The target is a protein annotated as tyrosine-protein phosphatase non-receptor type 3-like, from Bilateria: MRVKCHSEECNLAYVTRQFTLTHTQRGEERKVTHLQYVAWPDHGVPDDPSDFLLFISSVRERRRGEEPLMVHCSAGIGRTGVLITMETALAQLDGGQPVFPLDIVKTVRDQRAMMVQTTCQFQFVCEAILRVYKEKQEGSSAP

The starting design is a 90-residue minibinder: HSKSKKKKISKEAQEKLKKMFKEYGLEGRIDALEAFLGKGEYESFDEFFEALFDFLSKIPKEERAELNEAYIAIMLAFLKFFDKEEKENS

Here is the predicted structure of the unmutated complex.
């Protein structure tokens, strides 16, 4: 299998890459979009969830398009747990359902050890969800 | 490096949590909140997480759904006040 990166688009928070995977024996090509969040600090969590929420929105939009997608949230199993939790939470919010972050995190932790490992990671989840609630209220109250 | 492992939400933070309960219409649950806060010494996030899950799950799911933003704001406040003690020790 041969991998070639054709393009890379960056902003301060995440990178979008276009890859072509070539099966060397068959000559078949597949295009994959890679989304990688890179603004997560080496220690702790981001101070502001806005950039991570934009990243998640981009992931969710591209999943609706049925394109092959690889999603990466830098190193660390705990950060992957935040990503999974946020995708679940945002899908519930879009469906008009209440969100129970403790229940989601408990489920994620029961399925994969060491997911959402720290208080700071869970705080970040809650802050991000509250940011979405506030944005929905502002958008909903627009005439 | 670690100094003290046991954590308790400060008296100041406990008063803020009580104010939040009143603001969000949970006055009838303040006695349960005080009982929870009085017992609360935790050696780890995992211990705190399980205790918090058990406490907040006693609020009926229909009530947590109806006041969902408030429920999440209260949860965040618990986490922040727990984490404040850890930051002061690091």
């Amino acid at each position: 299998m041969r991998v070639k990166c054709h393009s890379e688009e960056c902003n301060l928070a995440y990178v979008t890459r276009q890859f072509t995977l070539t099966h060397t024996q068959r000559g078949e090509e597949r295009k994959v979009t890679h989304l990688q969040y890179v603004a997560w600090p080496d220690h702790g969590v981001p101070d502001d969830p806005s950039d991570f929420l934009l990243f998640i929105s981009s992931v969710r939009e591209r999943r609706r398009g049925e394109e092959p997608l690889m999603v990466h949230c830098s190193a660390g199993i705990g950060r992957t747990g935040v990503l999974i939790t946020m995708e679940t939470a945002l899908a519930q919010l879009d469906g008009g359902q209440p969100v129970f972050p403790l229940d989601i995190v408990k489920t994620v932790r029961d399925q994969r050890a060491m997911m959402v490992q720290t208080t700071c990671q869970f705080q970040f989840v809650c802050e991000a969800i509250l940011r979405v609630y506030k944005e929905k209220q502002e958008g909903s109250s627009a005439p | 490096h670690s100094k003290s492992k046991k954590k308790k939400i400060s008296k100041e933070a406990q008063e803020k949590l009580k104010k939040m309960f009143k603001e969000y219409g949970l006055e009838g649950r303040i006695d349960a909140l005080e009982a929870f806060l009085g017992k609360g010494e935790y050696e780890s996030f995992d211990e705190f997480f399980e205790a918090l899950f058990d406490f907040l799950s006693k609020i009926p799911k229909e009530e947590r759904a109806e006041l969902n933003e408030a429920y999440i704001a209260i949860m965040l406040a618990f986490l922040k006040f727990f984490d404040k003690e850890e930051k002061e020790n690091s």

The site centres on a hydrophobic patch formed by the target's Phe100, Pro101, Leu102, Val105 and Phe122. Asp103, Lys106 and Arg109 give it a charged edge, and a helix running from Thr119 to Gln137 extends the surface. Binder helix 3 covers Leu102 and the charged edge, helix 4 meets the loop around Phe100, and helix 5 lies along the long target helix.

Residues numbered above 90 belong to the target, and all others named here belong to the binder. Every structure and binding effect is computed, not measured.

## Mutant 1: E69D/K80Q

On helix 5, Glu69 rests on Tyr133 and hydrogen-bonds to Gln137, while Lys80 touches Gln123 and pairs with Glu127. E69D/K80Q leaves predicted affinity about as it is. Both new residues keep the packing but lose the polar links, which suggests those links contribute little. The starting design is kept.

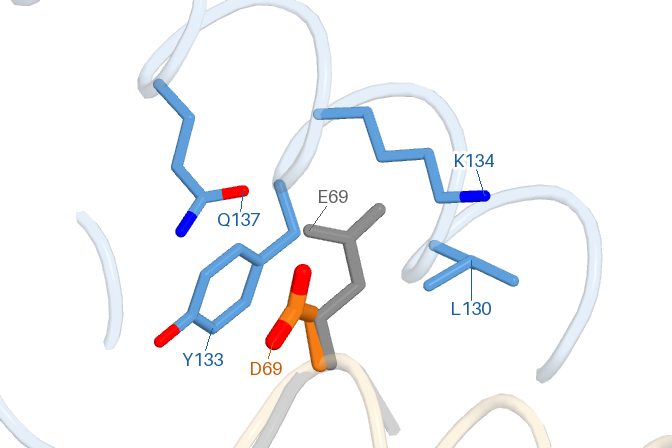
E69D beside target Tyr133 and Gln137, with the old side chain gray, the new one orange and target residues blue. Here and below, any dashes link polar atoms that lie close in one sampled model; the text counts only contacts that most of the models share.

## Mutant 2: E69Q/M75V

Glu69 changes again, now with Met75, which reaches Pro101, Leu102, Phe122 and Cys126. Predicted binding is up, and this becomes the best design so far. Gln69 keeps the glutamate's contacts, Val75 touches only Leu102, and Asn68 loses its hold on Pro98 and the Val99 backbone. The contacts do not explain the gain, though a shorter side chain at 75 may fit more easily.

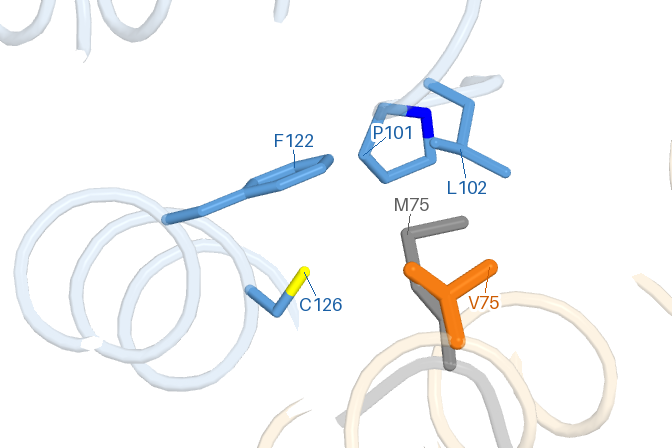
M75V among target Pro101, Leu102, Phe122 and Cys126.

## Mutant 3: F53H/A65V

Phe53 lies against Leu102, Asp103 and Lys106, and Ala65 against Pro98. Incorporating F53H/A65V is predicted to make little difference to affinity, and neither is kept. His53 hydrogen-bonds to Asp103 and Val65 also reaches Phe100. Position 53 borders charged residues, which may be why a polar ring can serve there.

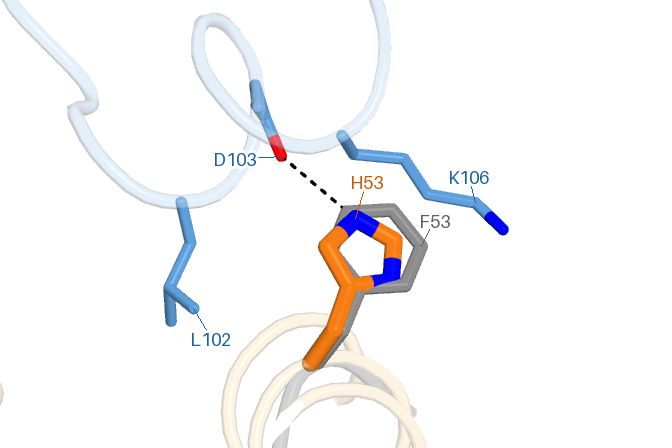
F53H with target Leu102, Asp103 and Lys106.

## Mutant 4: F45K/D46E

On helix 3, Phe45 nestles among Gln117, Thr118, Thr119 and Phe122, and Asp46 forms a salt bridge with Arg109. F45K/D46E is expected to weaken binding greatly. Lys45 retains only Thr119, Glu46 makes no lasting contact, and Arg109 pairs with Glu50 instead. Replacing a well-packed ring with a flexible, charged chain is a likely cause, although the two substitutions cannot be separated.

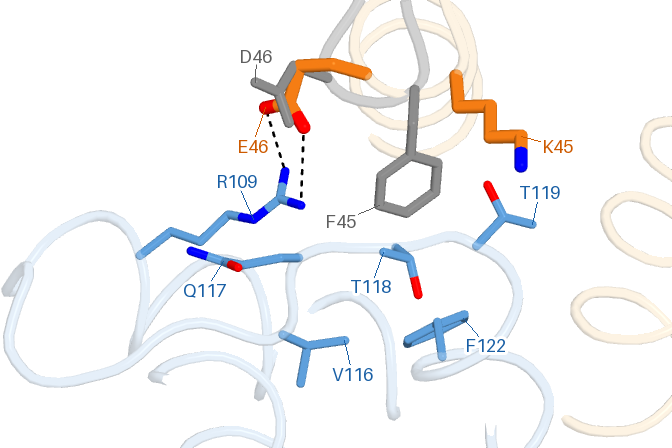
F45K/D46E with target Arg109, Gln117, Thr119 and Phe122.

## Mutant 5: L79A/K87R

Leu79 contacts Thr119, Phe122 and Gln123, with a backbone hydrogen bond to the last. Lys87, further along helix 5, has no stable partner on the target. Modelled affinity increases over the best design so far, and both substitutions are carried forward.

Ala79 still meets Phe122 and Gln123, while Arg87 stays unengaged. Asn68 recovers Pro98 and the Val99 backbone, Ile72 trades Cys126 for Ile129, and the polar links to Gln137 and Glu127 disappear. The small alanine may let helix 5 settle differently, but a contribution from Arg87 cannot be excluded.

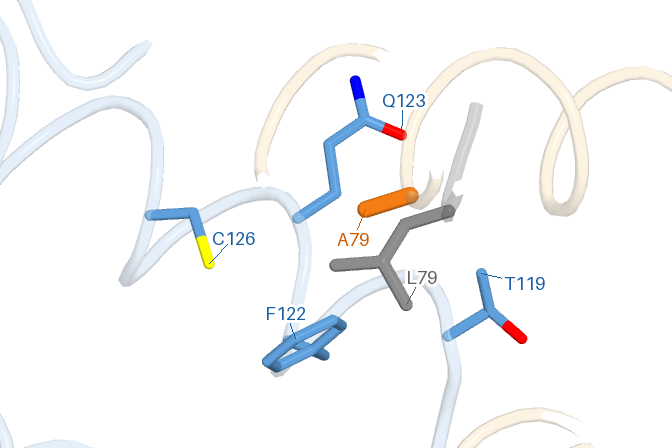
L79A facing target Thr119, Phe122 and Gln123.

## Mutant 6: L56Y/N68S

Leu56 touches Leu102, while Asn68 sits against Pro98 and Tyr133 and bonds to the Val99 backbone. Modelling suggests that the binder loses affinity with L56Y/N68S. Ser68 keeps the bond but loses Pro98. Tyr56 reaches Phe100 as Lys61 and Tyr71 come away from it, so the larger ring may disturb existing packing.

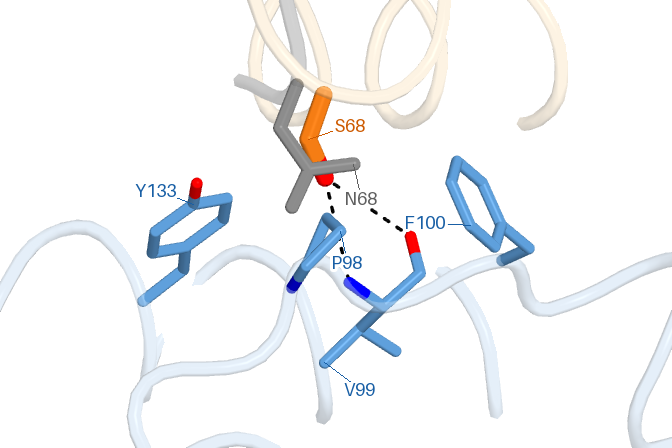
N68S with target Pro98, Val99 and Tyr133.

## Mutant 7: R64N/N68W

Arg64 on helix 4 lies on Phe100 and pairs with Asp103, and Asn68 holds the neighbouring loop backbone. R64N/N68W sharply weakens predicted affinity. Asn64 only grazes Phe100 and has no salt bridge. Trp68 spreads over Leu93, Pro98, Val99, Phe100 and Tyr133 but lacks the backbone bond. Broader packing apparently cannot replace these specific polar interactions.

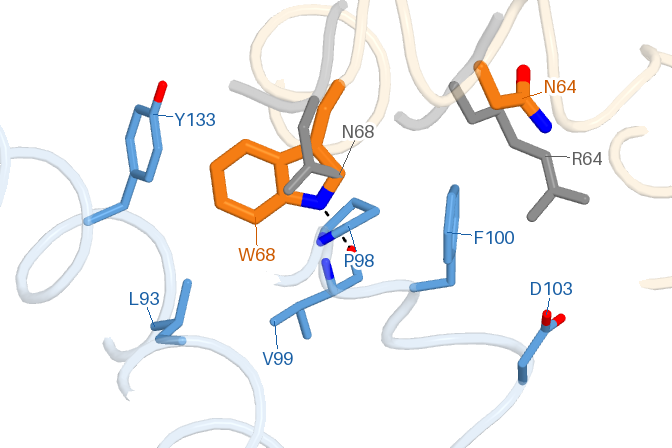
R64N/N68W with target Pro98, Val99, Phe100, Asp103 and Tyr133.

## Mutant 8: A79Q/K80S

Ala79 sits against Phe122 and Gln123, and Lys80 also leans on Gln123. Predicted binding is far down. Gln79 bonds to the Gln123 backbone, but Ser80 hardly reaches that residue, Asn68 releases the loop and Ile72 loses Ile129. This undoes contacts gained in mutant 5, suggesting that bulk at 79 shifts the helix.

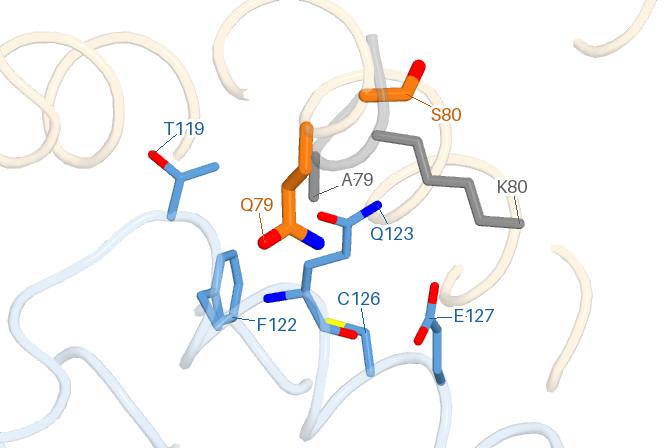
A79Q/K80S with target Phe122, Gln123 and Glu127.

## Mutant 9: D46Y/F53Q

Asp46 pairs with Arg109, and Phe53 covers Leu102, Asp103 and Lys106. Incorporating D46Y/F53Q is predicted to reduce affinity. Tyr46 meets Val105 and Arg109 and bonds to the Val116 backbone, while Gln53 bonds to Asp103. However, the salt bridges from positions 46 and 64 are gone and Leu56 leaves Leu102. These losses may outweigh the new hydrogen bonds.

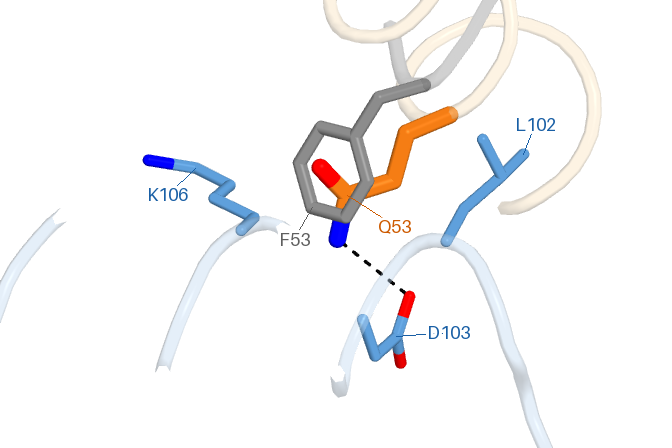
F53Q beside target Leu102, Asp103 and Lys106.

## Mutant 10: K80Y/F82Y

Toward the end of helix 5, Lys80 touches Gln123 and Phe82 touches Thr119. K80Y/F82Y is expected to leave binding much the same and is not adopted. Each tyrosine keeps its predecessor's partner, though Leu76 loses Gln123. These positions seem to have room to spare.

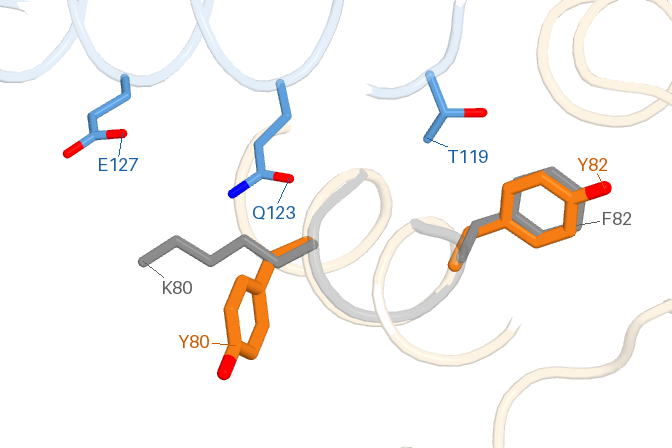
K80Y/F82Y with target Thr119, Gln123 and Glu127.

## Mutant 11: K80R/D83N

Lys80 rests on Gln123 and Asp83 on Thr119. Computed affinity is maintained, so the best design so far stands. Arg80 adds a salt bridge to Glu127 and Asn83 a hydrogen bond to Gln123. Such links may yield little because water competes for the same groups.

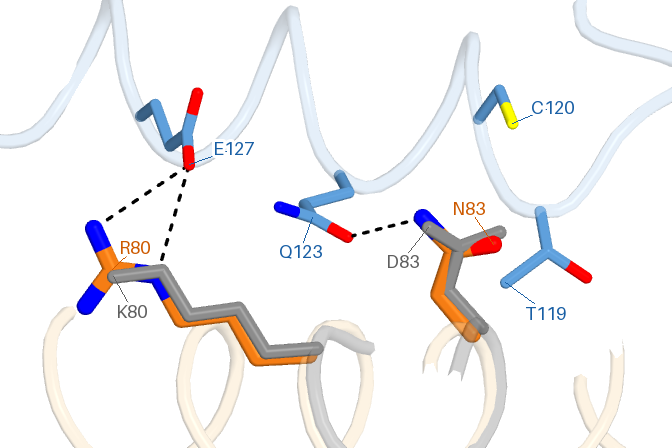
K80R/D83N with target Thr119, Gln123 and Glu127.

## Mutant 12: F49W/R64M

Phe49 is surrounded by Leu102, Val105, Lys106, Arg109 and Phe122, and Arg64 spans Phe100 and Asp103. Modelling suggests a loss of affinity. Trp49 no longer touches Arg109, Glu50 parts from Lys106, and Met64 keeps Phe100 but cannot pair with Asp103. Crowding by the larger ring, the missing charge, or both could be responsible.

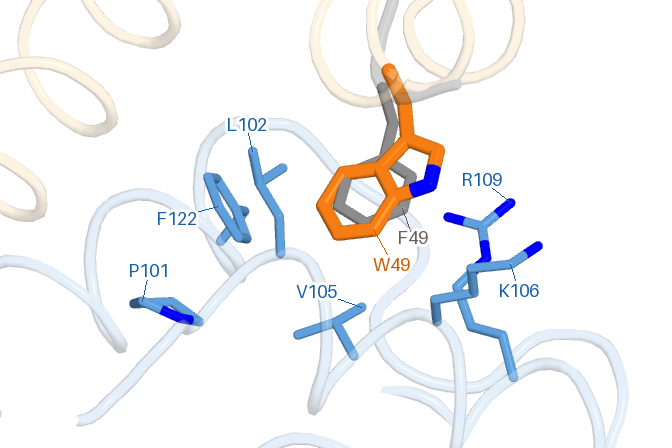
F49W among target Leu102, Val105, Lys106, Arg109 and Phe122.

## Mutant 13: L52A/Q69R

Leu52 helps enclose Leu102, and Gln69 lies along Tyr133 and Lys134. L52A/Q69R weakens predicted affinity. Ala52 scarcely reaches Leu102, while Arg69 bonds to Gln137 but brings a positive charge close to Lys134. Thinner hydrophobic packing and charge repulsion are both plausible costs.

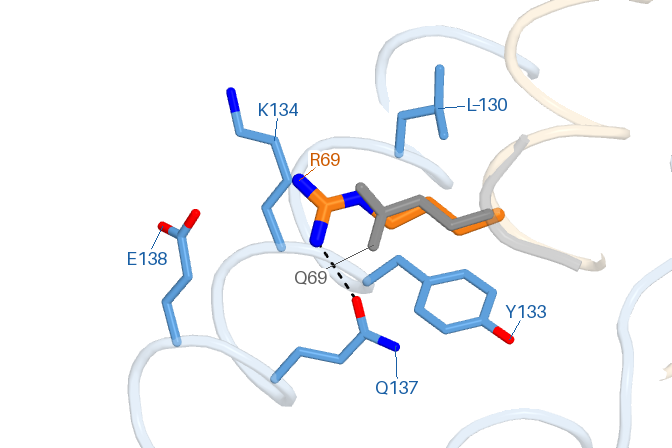
Q69R with target Tyr133, Lys134 and Gln137.

## Mutant 14: Q69E/V75E

Gln69 contacts Tyr133 and Lys134, and Val75 contacts Leu102 and Phe122. Predicted binding is flat, and the pair is not kept. Glu69 has the same partners, while Glu75 loses Phe122 but touches Leu102 and bonds to its backbone. That bond may offset the cost of placing an acid on a hydrophobic patch.

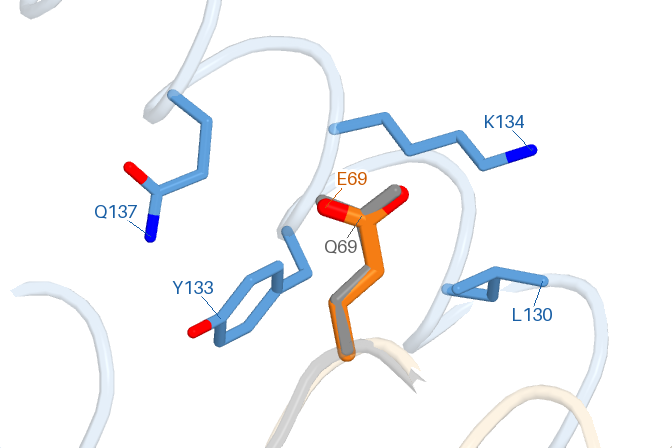
Q69E beside target Tyr133 and Lys134.

## Mutant 15: N68Q/D83N

Asn68 bonds to the Val99 backbone between Pro98 and Tyr133, and Asp83 touches Thr119. Incorporating N68Q/D83N is not predicted to alter affinity appreciably, so neither goes forward. Gln68 preserves those contacts, and Asn83 again bonds to Gln123. Unlike serine or tryptophan, either amide at 68 seems able to combine the backbone bond with packing on Pro98.

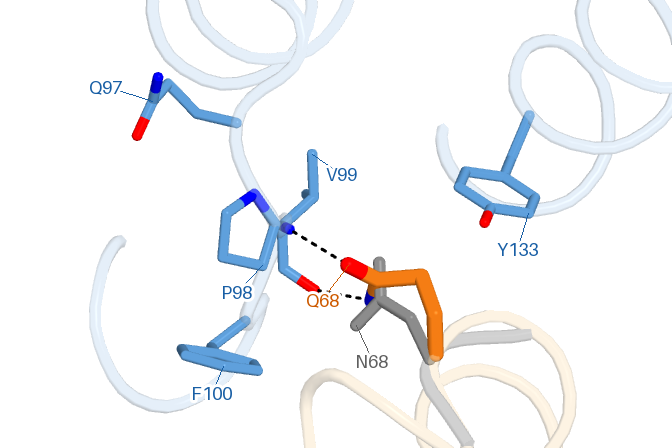
N68Q with target Pro98, Val99 and Tyr133.

## Mutant 16: L56V/K61L

Leu56 meets Leu102, and Lys61 lies against Phe100. L56V/K61L is expected to leave binding about as it is, and the best design so far is unchanged. Both contacts persist, suggesting that an aliphatic surface suffices at each position and that the charge of Lys61 matters little.

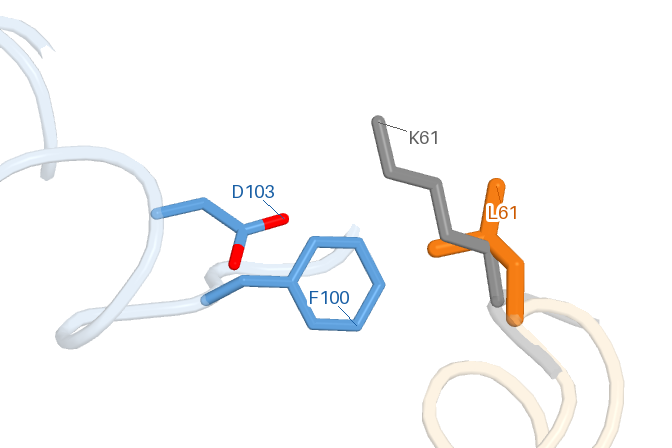
K61L with target Phe100 and Asp103.

## Mutant 17: F45M/Y71L

Phe45 connects Gln117, Thr118 and Thr119 with Phe122, while Tyr71 covers Phe100 and Pro101. Modelled affinity decreases steeply from the best design so far. Met45 misses Phe122, Leu71 makes no sustained contact, and Phe49 loses Val105, Lys106 and Arg109. Both mutants that remove Phe45 fare very poorly, which points to a need for its ring, although neither changes it alone.

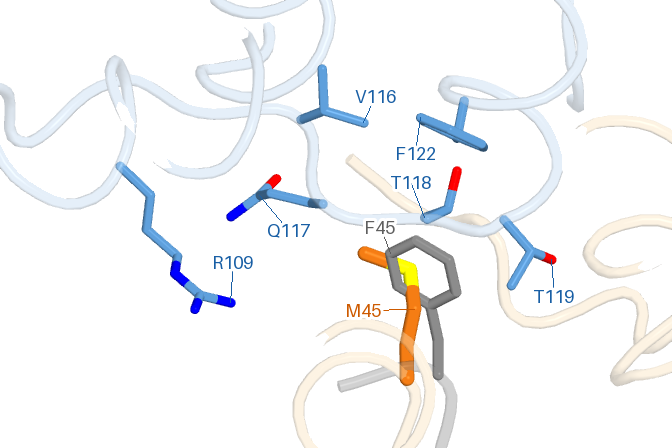
F45M with target Gln117, Thr118, Thr119 and Phe122.

## Mutant 18: Q69E/A73E

Gln69 rests on Tyr133 and Lys134, and Ala73 just brushes Leu130. Modelling suggests that the binder retains its affinity, and the substitutions are not adopted. Glu69 keeps both partners, while Glu73 lies on Leu130 and pairs with Lys134. Again, an added salt bridge along this helix appears to bring little.

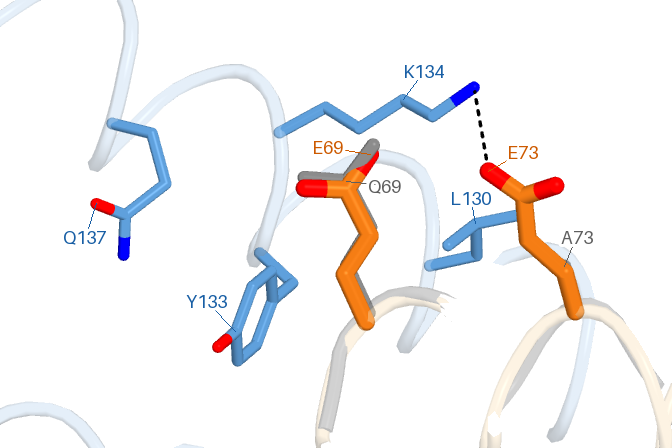
Q69E/A73E with target Leu130, Tyr133 and Lys134.

## Mutant 19: F53Q/D83Q

Phe53 contacts Leu102, Asp103 and Lys106, and Asp83 contacts Thr119. F53Q/D83Q leaves predicted affinity roughly unchanged and is not kept. Gln53 holds Leu102 and Lys106, Gln83 adds Cys120, and Glu50 loses its salt bridge. Tolerance of F53Q here suggests that D46Y, alone or in combination, lies behind the decline in mutant 9.

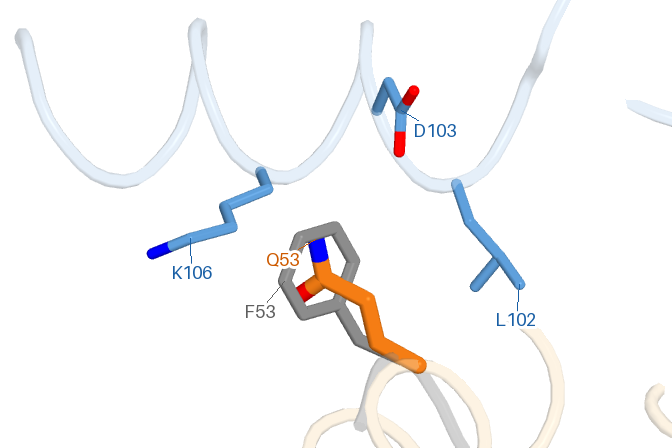
F53Q with target Leu102, Asp103 and Lys106.

## The final design

The best design overall is mutant 5, which carries E69Q/M75V/L79A/K87R and is predicted to bind far better than the start, with a confidently modelled interface: HSKSKKKKISKEAQEKLKKMFKEYGLEGRIDALEAFLGKGEYESFDEFFEALFDFLSKIPKEERAELNQAYIAIVLAFAKFFDKEERENS

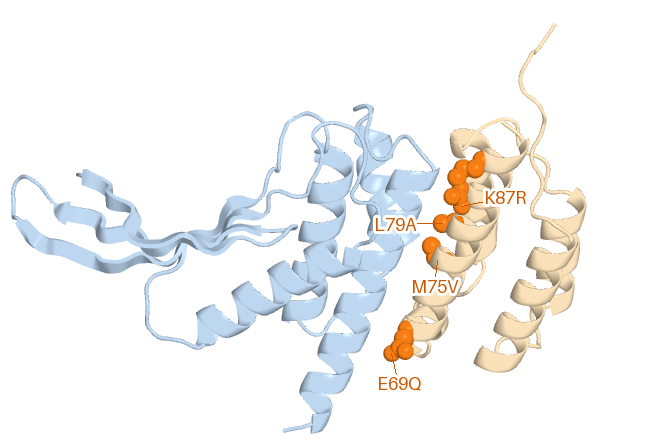
The final complex, with the target pale blue, the binder pale orange and side chains that differ from the start as orange spheres.

## What the target wants

The predictions favor a binder that surrounds the target's Phe100, Leu102 and Phe122 with hydrophobic side chains: aromatic rings at Phe45, Phe49 and Tyr71, and aliphatic residues at 52 and 56. On helix 5 they favor compact residues, with alanine at 79 and valine at 75, although glutamate is tolerated at 75. The polar interactions that appear worth preserving are Asp46 with Arg109, Arg64 with Asp103, and an amide at 68 with the Val99 backbone. Because substitutions come in pairs, these assignments remain inferences.

Binder positions 53, 61, 65, 73, 80, 82 and 83 accept some variation, and extra polar links to Gln123, Glu127 or Lys134 bring no clear predicted gain. The predictions argue against removing the rings at 45 and 71, enlarging 49, 56 or 79, trimming Leu52, replacing Asp46 or Arg64, using serine or tryptophan at 68, and placing a positive charge at 69 beside the target's Lys134.